# Shaping a minibinder against DAD3

The target is DASH complex subunit DAD3 from Eremothecium gossypii: MSDALSTLQRSVLEKYRTLADCLHELNDTLVELNTDSDTNPEQVLAQMREIEVKIALVGTLLKGSVYSLVLQRNMGKQAPGGKAK

The starting minibinder has 75 residues: DSPLKQFAIRIIRFLIDAIKDISGPSKEYQRREFNKVLSGFREIADKIDNPLIRKVLRLIIKIGKILFDIHMELN

The two are predicted to dock like this:
Amino acid sequence: MSDALSTLQRSVLEKYRTLADCLHELNDTLVELNTDSDTNPEQVLAQMREIEVKIALVGTLLKGSVYSLVLQRNMGKQAPGGKAK
Amino acid sequence: DSPLKQFAIRIIRFLIDAIKDISGPSKEYQRREFNKVLSGFREIADKIDNPLIRKVLRLIIKIGKILFDIHMELN
């Protein structure tokens, strides 16, 4: 029957293998960062927090431009409900 | 289990959510929108002075691209 289905499965499996390799390298790099004597741990965490804020801003701006039509259809949305927790 | 691992996990989750949300009208549209996200991440990475932190973010970008390519092949 279809070598095309087997080819697709093989292609996806190869990408998963590459993904696993990247995840291993990421873990090794995080371990190295955690044990790096040249870097102050408090400064690393502060920089990572700053990076995360910048990433969120980039993603929010891009998602806003892409999905604004969907969200704008709900522009008449009601008050948030006032549940503070 | 470490604050550094949690940082990486949060960014990877962000990219997974972005991939799921970019289900636009065509593959070219989806690729262009996702490439905007990756380009923004790369600009942030390029400005990181610590080479290990920069490498972490670049690895996360590579992971995101692989996940996007898998998503495109399965859909």

The site is largely helical. Binder helix 3 lies along the target stretch from Ser11 to Asp36, while helices 1 and 2 meet a second stretch around target Ile51, Ile55 and Leu62. All structures here are computed, so every effect on binding is a prediction rather than a measurement.

Each design builds on the best design so far, and its edits carry forward only if it improves on it. Edited residues always belong to the binder, and the partners they touch belong to the target.

## The central contacts and the end of helix 3

What happens with lysine 5 to threonine and isoleucine 53 to leucine? Lys5 grazes target Asn27 and Leu30, while Ile53 rests against Leu33, Val44 and Gln47. The predicted effect is neutral. Thr5 has no lasting partner and Leu53 trades Val44 for Ile51, apparently an even exchange of hydrophobic contacts.

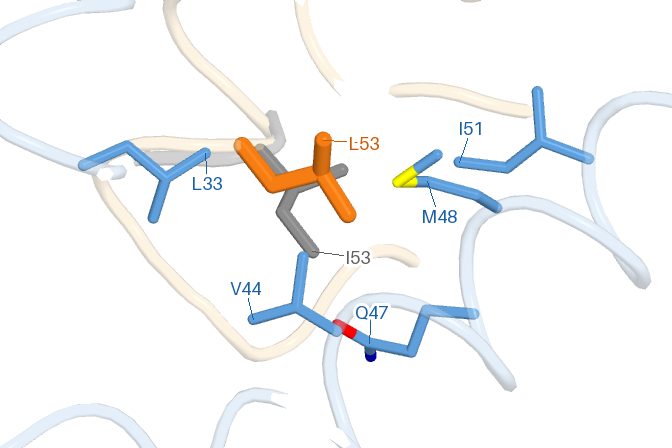
Isoleucine 53 to leucine, with the old side chain gray, the new one orange, and target residues including Val44 and Ile51 blue. Only one of the repeated predictions is pictured each time, with dashes for its possible hydrogen bonds; a bond that most other predictions lack is treated as absent in the text.

How about isoleucine 11 to methionine, leucine 57 to arginine and isoleucine 70 to tryptophan? Ile11 touches target Ile55, Leu57 brushes Ile51 and Ile55, and Ile70 meets Lys15. The modelled interface deteriorates sharply. Met11 keeps its partner and Trp70 adds Tyr16, but Arg57 makes no stable contact, and binder Ile44 and Ile48 lose packing. A charge beside the hydrophobic centre is a plausible cause, though tryptophan's bulk may contribute.

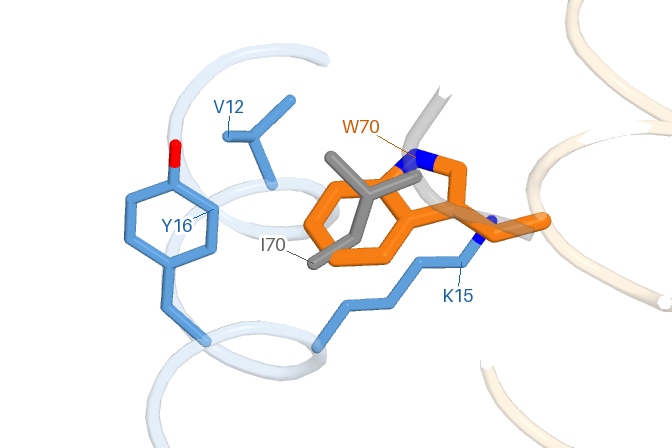
Isoleucine 70 to tryptophan, beside target Val12, Lys15 and Tyr16.

What follows from lysine 36 to arginine, phenylalanine 41 to alanine and glutamate 73 to aspartate? Lys36 lies against target Leu62 and Phe41 against Ile55, while Glu73 bonds with Ser11 and Lys15. The modelled interface holds level. Arg36 loosens, Ala41 loses contact, and Asp73 keeps the Lys15 salt bridge while meeting Leu8 and Val12. Binder Leu57 settles onto target Ile55, perhaps compensating for the missing ring.

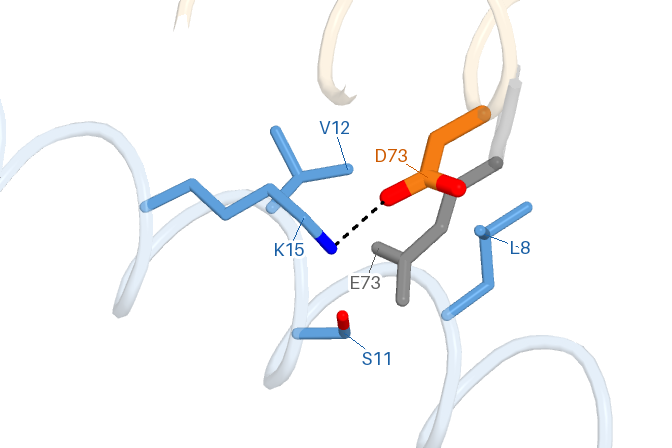
Glutamate 73 to aspartate, with target Leu8, Ser11, Val12 and Lys15.

What do isoleucine 11 to methionine, lysine 55 to serine and isoleucine 66 to tyrosine do? Ile11 meets target Ile55, Lys55 forms a salt bridge with Glu25, and Ile66 touches Lys15, Thr18 and Leu19. The predicted effect is negligible. Met11 adds Glu52, Ser55 gives up the bridge, and Tyr66 keeps the same neighbours, suggesting that this charge pair is dispensable.

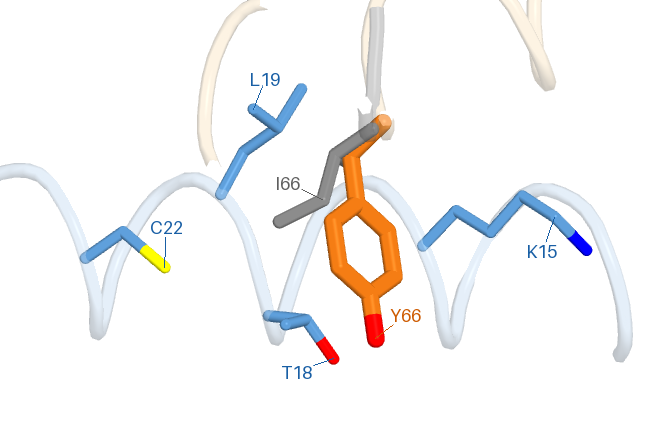
Isoleucine 66 to tyrosine, near target Lys15, Thr18 and Leu19.

How does a design fare with aspartate 17 to glutamine, isoleucine 53 to serine and glutamate 73 to valine? Asp17 has no regular partner, Ile53 sits among target Leu33, Val44 and Gln47, and Glu73 bonds with Ser11 and Lys15. The predicted effect is negative. Gln17 stays free, Ser53 makes only a hydrogen bond to Gln47, and Val73 skims Val12 and Lys15. Lost hydrophobic packing, the lost salt bridge or both could be responsible.

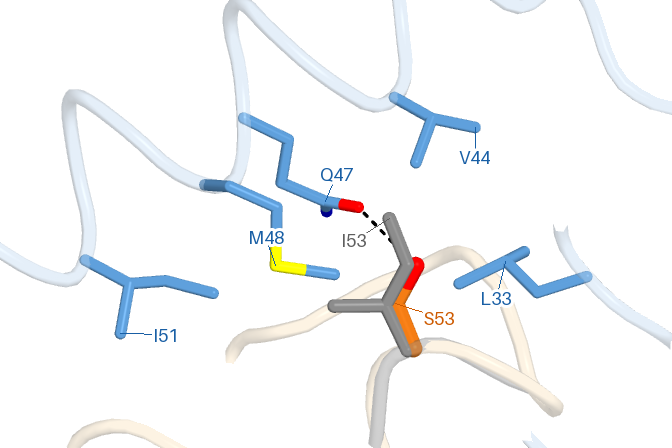
Isoleucine 53 to serine, among target Leu33, Val44 and Gln47.

## Helix 2 and the start of helix 1

What comes of isoleucine 22 to valine, glycine 40 to valine and leucine 52 to isoleucine? Ile22 lacks a stable contact, Gly40 grazes target Val58, and Leu52 meets Glu32, Leu33 and Asp36. Here the modelled interface deteriorates. Val22 remains free, Val40 presses on Val58, and Ile52 keeps its partners. Binder Ile44 loses target Ile55 and binder Glu73 loses Ser11, hinting at a shifted fit, but the local contacts offer no clear explanation.

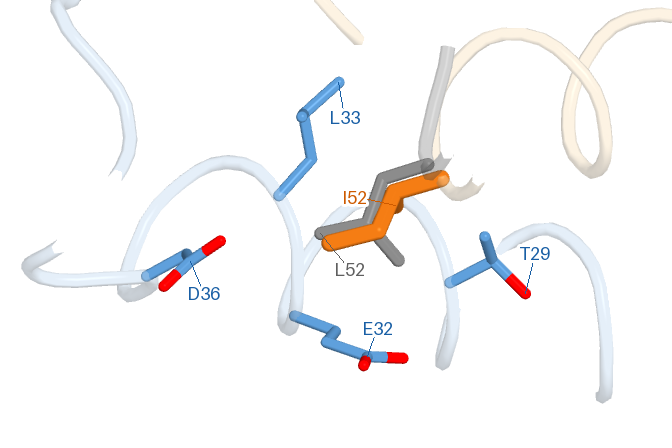
Leucine 52 to isoleucine, beside target Glu32, Leu33 and Asp36.

What if isoleucine 22 to valine comes with phenylalanine 41 to leucine and isoleucine 60 to valine? Ile22 is unengaged, Phe41 touches target Ile55, and Ile60 touches Leu26. The modelled interface fares about the same. Both contacts survive and Leu41 adds Val58, so smaller hydrophobic side chains seem sufficient.

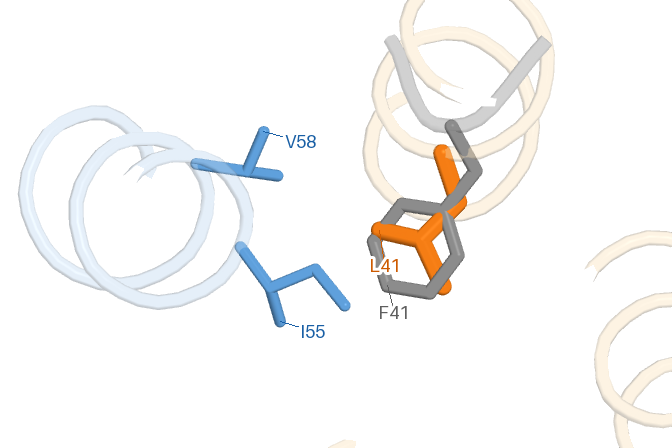
Phenylalanine 41 to leucine, with target Ile55 and Val58.

And leucine 4 to alanine with phenylalanine 41 to leucine? Leu4 lies against target Leu33, Asn34 and Met48, and Phe41 against Ile55. The modelled interface improves, and both edits carry forward. Ala4 only brushes the old partners, Leu41 retains Ile55, and binder Ala8 now reaches target Leu30. Less bulk at position 4 may let helix 1 settle closer, although neither edit is tested alone.

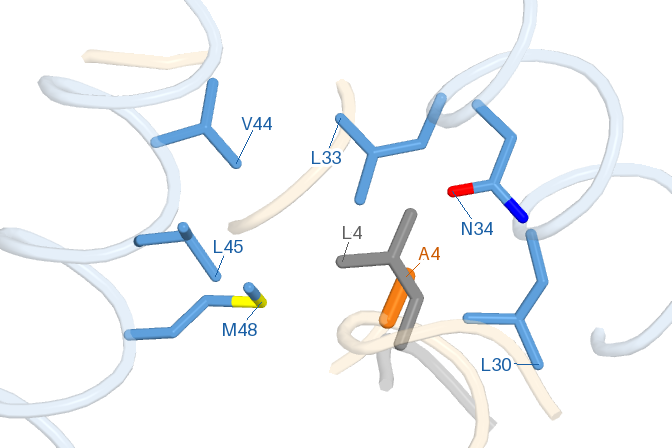
Leucine 4 to alanine, near target Leu30, Leu33, Asn34 and Met48.

What is the effect of lysine 5 to glutamate and glycine 24 to glutamate? Lys5 skims target Leu30, and Gly24, in a loop, has no lasting partner. The prediction is essentially unchanged. Glu5 grazes Leu30 and Asn34 and Glu24 grazes Arg73, probably too loosely for either charge to matter.

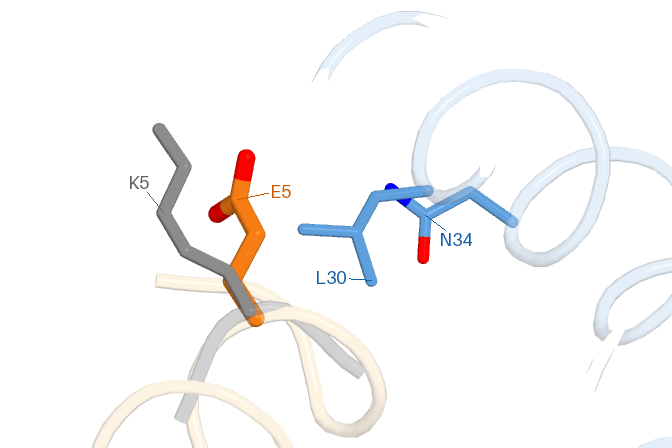
Lysine 5 to glutamate, beside target Leu30 and Asn34.

## Around target Ile51 and Leu62

What happens with aspartate 21 to phenylalanine, isoleucine 53 to leucine and leucine 57 to phenylalanine? Asp21 forms a salt bridge with target Lys63, Ile53 meets Leu33, Val44 and Gln47, and Leu57 brushes Ile51 and Ile55. A slightly positive predicted effect makes this the best design so far. Phe21 spreads over Leu62, Lys63, Val66 and Tyr67, Leu53 meets Gln47, Met48 and Ile51, and Phe57 rests on Ile51 and Ile55. Broader hydrophobic coverage probably helps, but no single edit can take the credit.

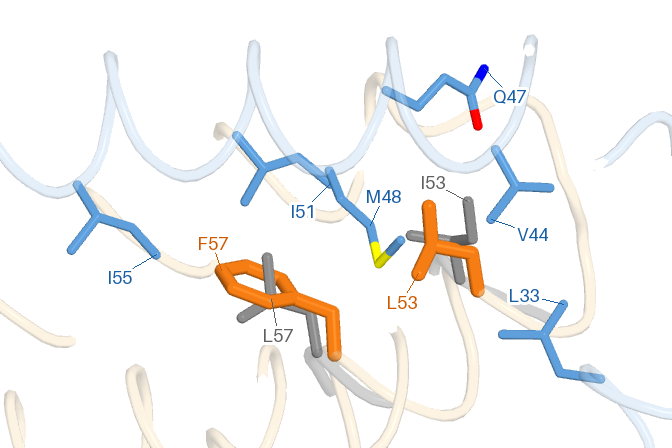
Isoleucine 53 to leucine and leucine 57 to phenylalanine, with target Gln47, Met48, Ile51 and Ile55.

How about arginine 10 to lysine, isoleucine 12 to leucine and glutamate 33 to leucine? Arg10 pairs with target Glu52, Ile12 grazes Leu26, and Glu33 grazes Leu62 and Ser65. The modelled interface holds steady. Lys10 preserves the salt bridge and both leucines touch only lightly, which may explain the tie.

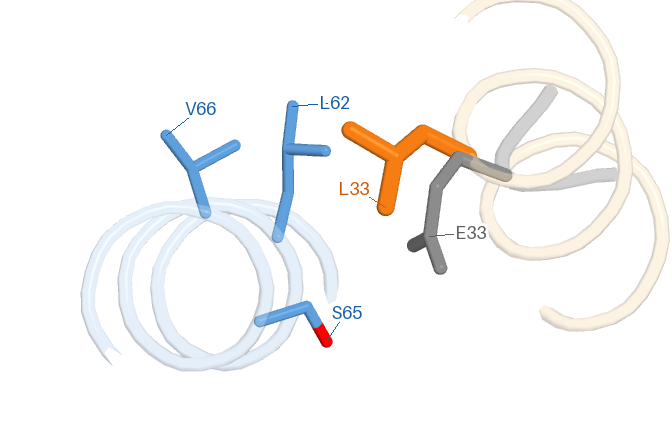
Glutamate 33 to leucine, near target Leu62, Ser65 and Val66.

What do isoleucine 11 to methionine, glutamate 33 to leucine and isoleucine 63 to valine bring? Ile11 touches target Ile55, Glu33 skims Leu62 and Ser65, and Ile63 covers Leu19, Cys22, Leu23 and Leu26. Their predicted effect is neutral. Met11 adds Glu52 and Leu33 settles on Leu62, while the shorter Val63 loses Leu26, so gains and losses may cancel.

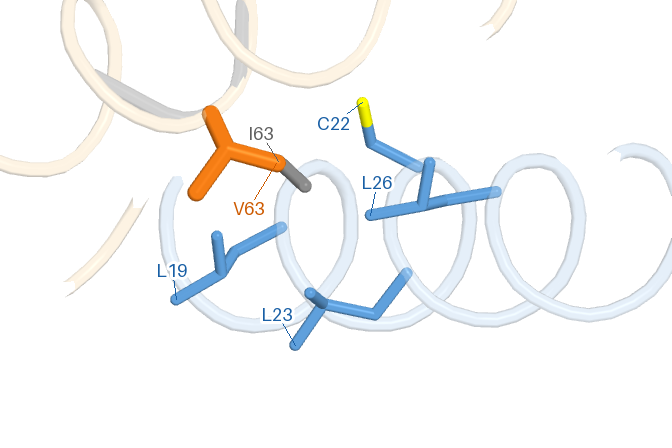
Isoleucine 63 to valine, among target Leu19, Cys22, Leu23 and Leu26.

Where do serine 2 to leucine, alanine 8 to phenylalanine and asparagine 50 to tryptophan lead? Ser2 hydrogen-bonds to target Asn34, Ala8 meets Leu30, and Asn50 brushes Leu33, Thr39, Val44 and Gln47. The predicted effect is strongly negative. Leu2 loses the bond, Phe8 stays on Leu30, and Trp50 lies against Thr39, Gln43 and Val44. Distant contacts with target Leu62 and Tyr67 are lost, suggesting that the added bulk displaces the binder.

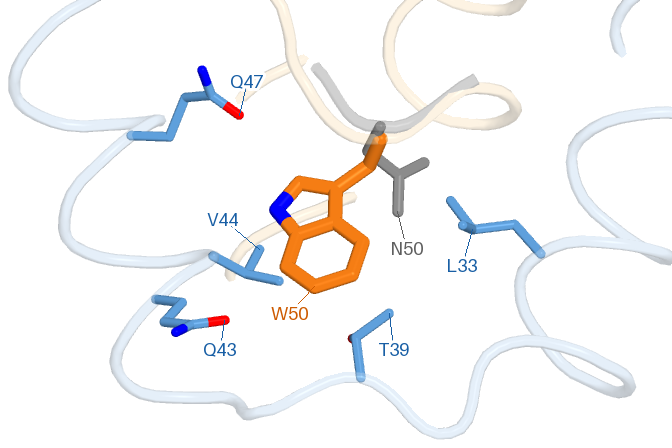
Asparagine 50 to tryptophan, beside target Thr39, Gln43 and Val44.

## The outer edges and the face of helix 3

What results from proline 25 to leucine, tyrosine 29 to aspartate and glutamate 73 to aspartate? Pro25 grazes target Leu69 and Arg73, Tyr29 touches Leu69, and Glu73 contacts Leu8, Ser11, Val12 and Lys15. The modelled interface improves slightly, and all three edits are kept. Leu25 rests on Val66 and Leu69, Asp29 adds a salt bridge to target Arg73, and binder Asp73 keeps its bridge to Lys15 but loses Ser11. Since Asp73 also appears in an earlier neutral design, the other two edits seem likelier contributors.

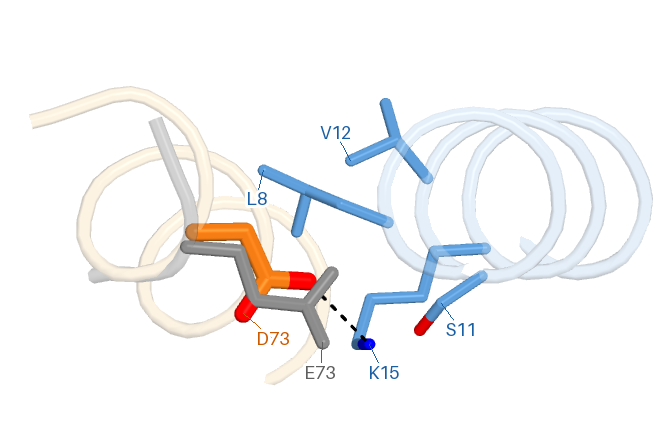
Glutamate 73 to aspartate, near target Leu8, Ser11, Val12 and Lys15.

What about phenylalanine 7 to serine, arginine 10 to lysine and phenylalanine 21 to threonine? Phe7 covers target Met48, Ile51 and Glu52, Arg10 pairs with Glu52, and Phe21 spans Leu62, Lys63, Val66 and Tyr67. The prediction hardly moves. Ser7 keeps Met48 and hydrogen-bonds to Glu52, Lys10 keeps the bridge, and Thr21 retains only Leu62. New packing by binder Ala4 and Leu41 may offset the lost rings.

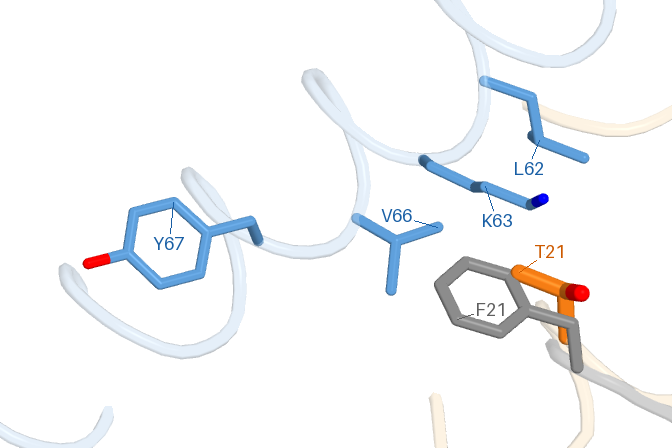
Phenylalanine 21 to threonine, with target Leu62, Lys63, Val66 and Tyr67.

How do glutamate 33 to leucine, lysine 36 to arginine and glutamate 43 to lysine fare? Glu33 and Lys36 hydrogen-bond to target Ser65, Glu33 also touches Val66, and Glu43 has no regular partner. The modelled interface neither improves nor deteriorates. Leu33 moves to Leu62, Arg36 maintains its bond, and Lys43 stays free, so polar and hydrophobic contacts appear interchangeable at position 33.

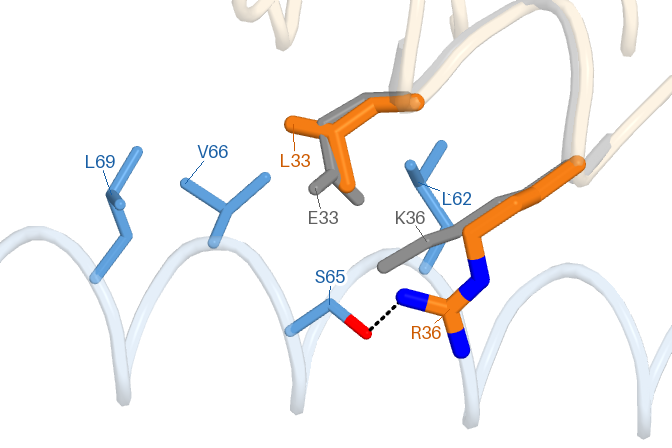
Glutamate 33 to leucine and lysine 36 to arginine, beside target Leu62, Ser65 and Val66.

What follows from lysine 55 to serine, leucine 59 to arginine and isoleucine 63 to valine? Lys55 pairs with target Glu25, Leu59 lies on Glu25 and Leu26, and Ile63 covers Leu19, Cys22, Leu23 and Leu26. The predicted effect is about nil. Ser55 loses the salt bridge and Val63 loses Leu26. Arg59 may compensate by bridging to Glu25 and hydrogen-bonding to Thr29, while its long stem preserves the packing.

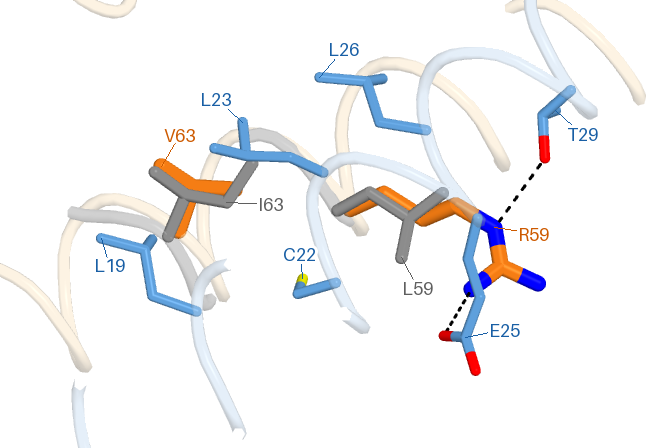
Isoleucine 63 to valine and leucine 59 to arginine, with target Cys22, Glu25, Leu26 and Thr29.

What comes of phenylalanine 21 to leucine, glutamate 43 to lysine and valine 56 to isoleucine? Phe21 spans target Leu62, Lys63, Val66 and Tyr67, Glu43 is unengaged, and Val56 meets Leu26, Thr29 and Leu30. The modelled interface stays level. Leu21 loses Tyr67, Lys43 finds no partner, and Ile56 adds Leu33, plausibly a balanced trade.

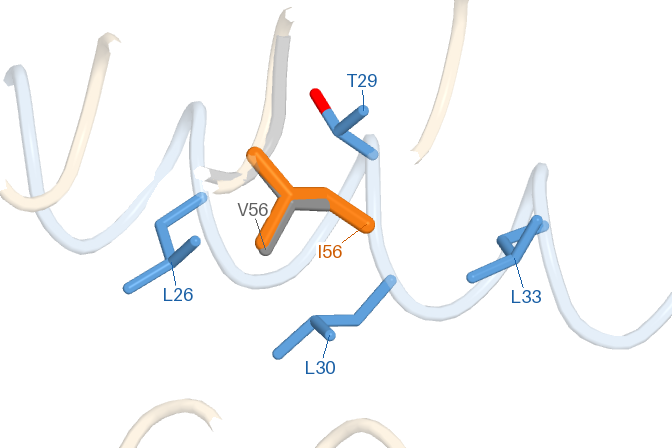
Valine 56 to isoleucine, among target Leu26, Thr29, Leu30 and Leu33.

## The whole interface

The best design overall carries Ala4, Phe21, Leu25, Asp29, Leu41, Leu53, Phe57 and Asp73. Its interface is confidently modelled and predicted to be far better than the starting one.

Its sequence is: DSPAKQFAIRIIRFLIDAIKFISGLSKEDQRREFNKVLSGLREIADKIDNPLLRKVFRLIIKIGKILFDIHMDLN

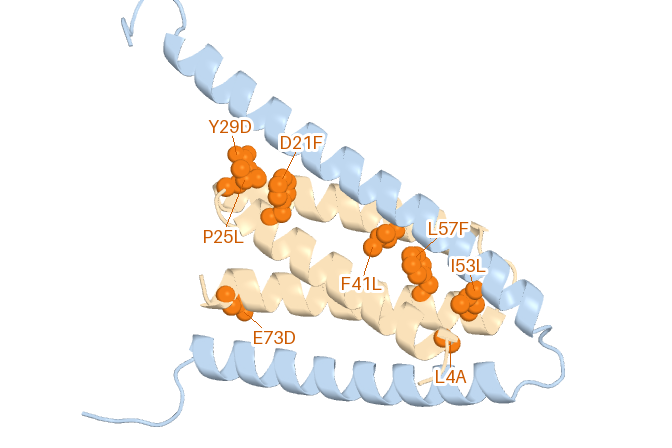
The final complex, with the target pale blue, the binder pale orange, and side chains that differ from the start as orange spheres.

The predictions favor a continuous, mostly hydrophobic face. Binder Val56, Ile60, Ile63, Ile66 and Ile70 follow the target helix from Leu30 back to Lys15, while binder Ile11, Phe14, Ile44, Leu53 and Phe57 surround target Ile51 and Ile55. Hydrophobic side chains at binder positions 21 and 25 extend coverage toward target Val66, although a ring at 21 is not essential. Small residues appear to suit binder positions 4 and 8.

Around this face, the favored design places an acid at binder position 73 for target Lys15, a base at 10 for target Glu52, and a base at 55 for target Glu25, a role that position 59 can also fill. The bridge from binder Asp29 to target Arg73 seems optional, since some designs lose it without predicted cost.

The predictions argue against combinations that put a charge at binder position 57 with tryptophan at 70, a small polar residue at 53 with no acid at 73, or extra bulk at 2, 8 and 50. The β-branched set of Val22, Val40 and Ile52 is also disfavored. Each warning applies to the group, because none of these edits is tested alone.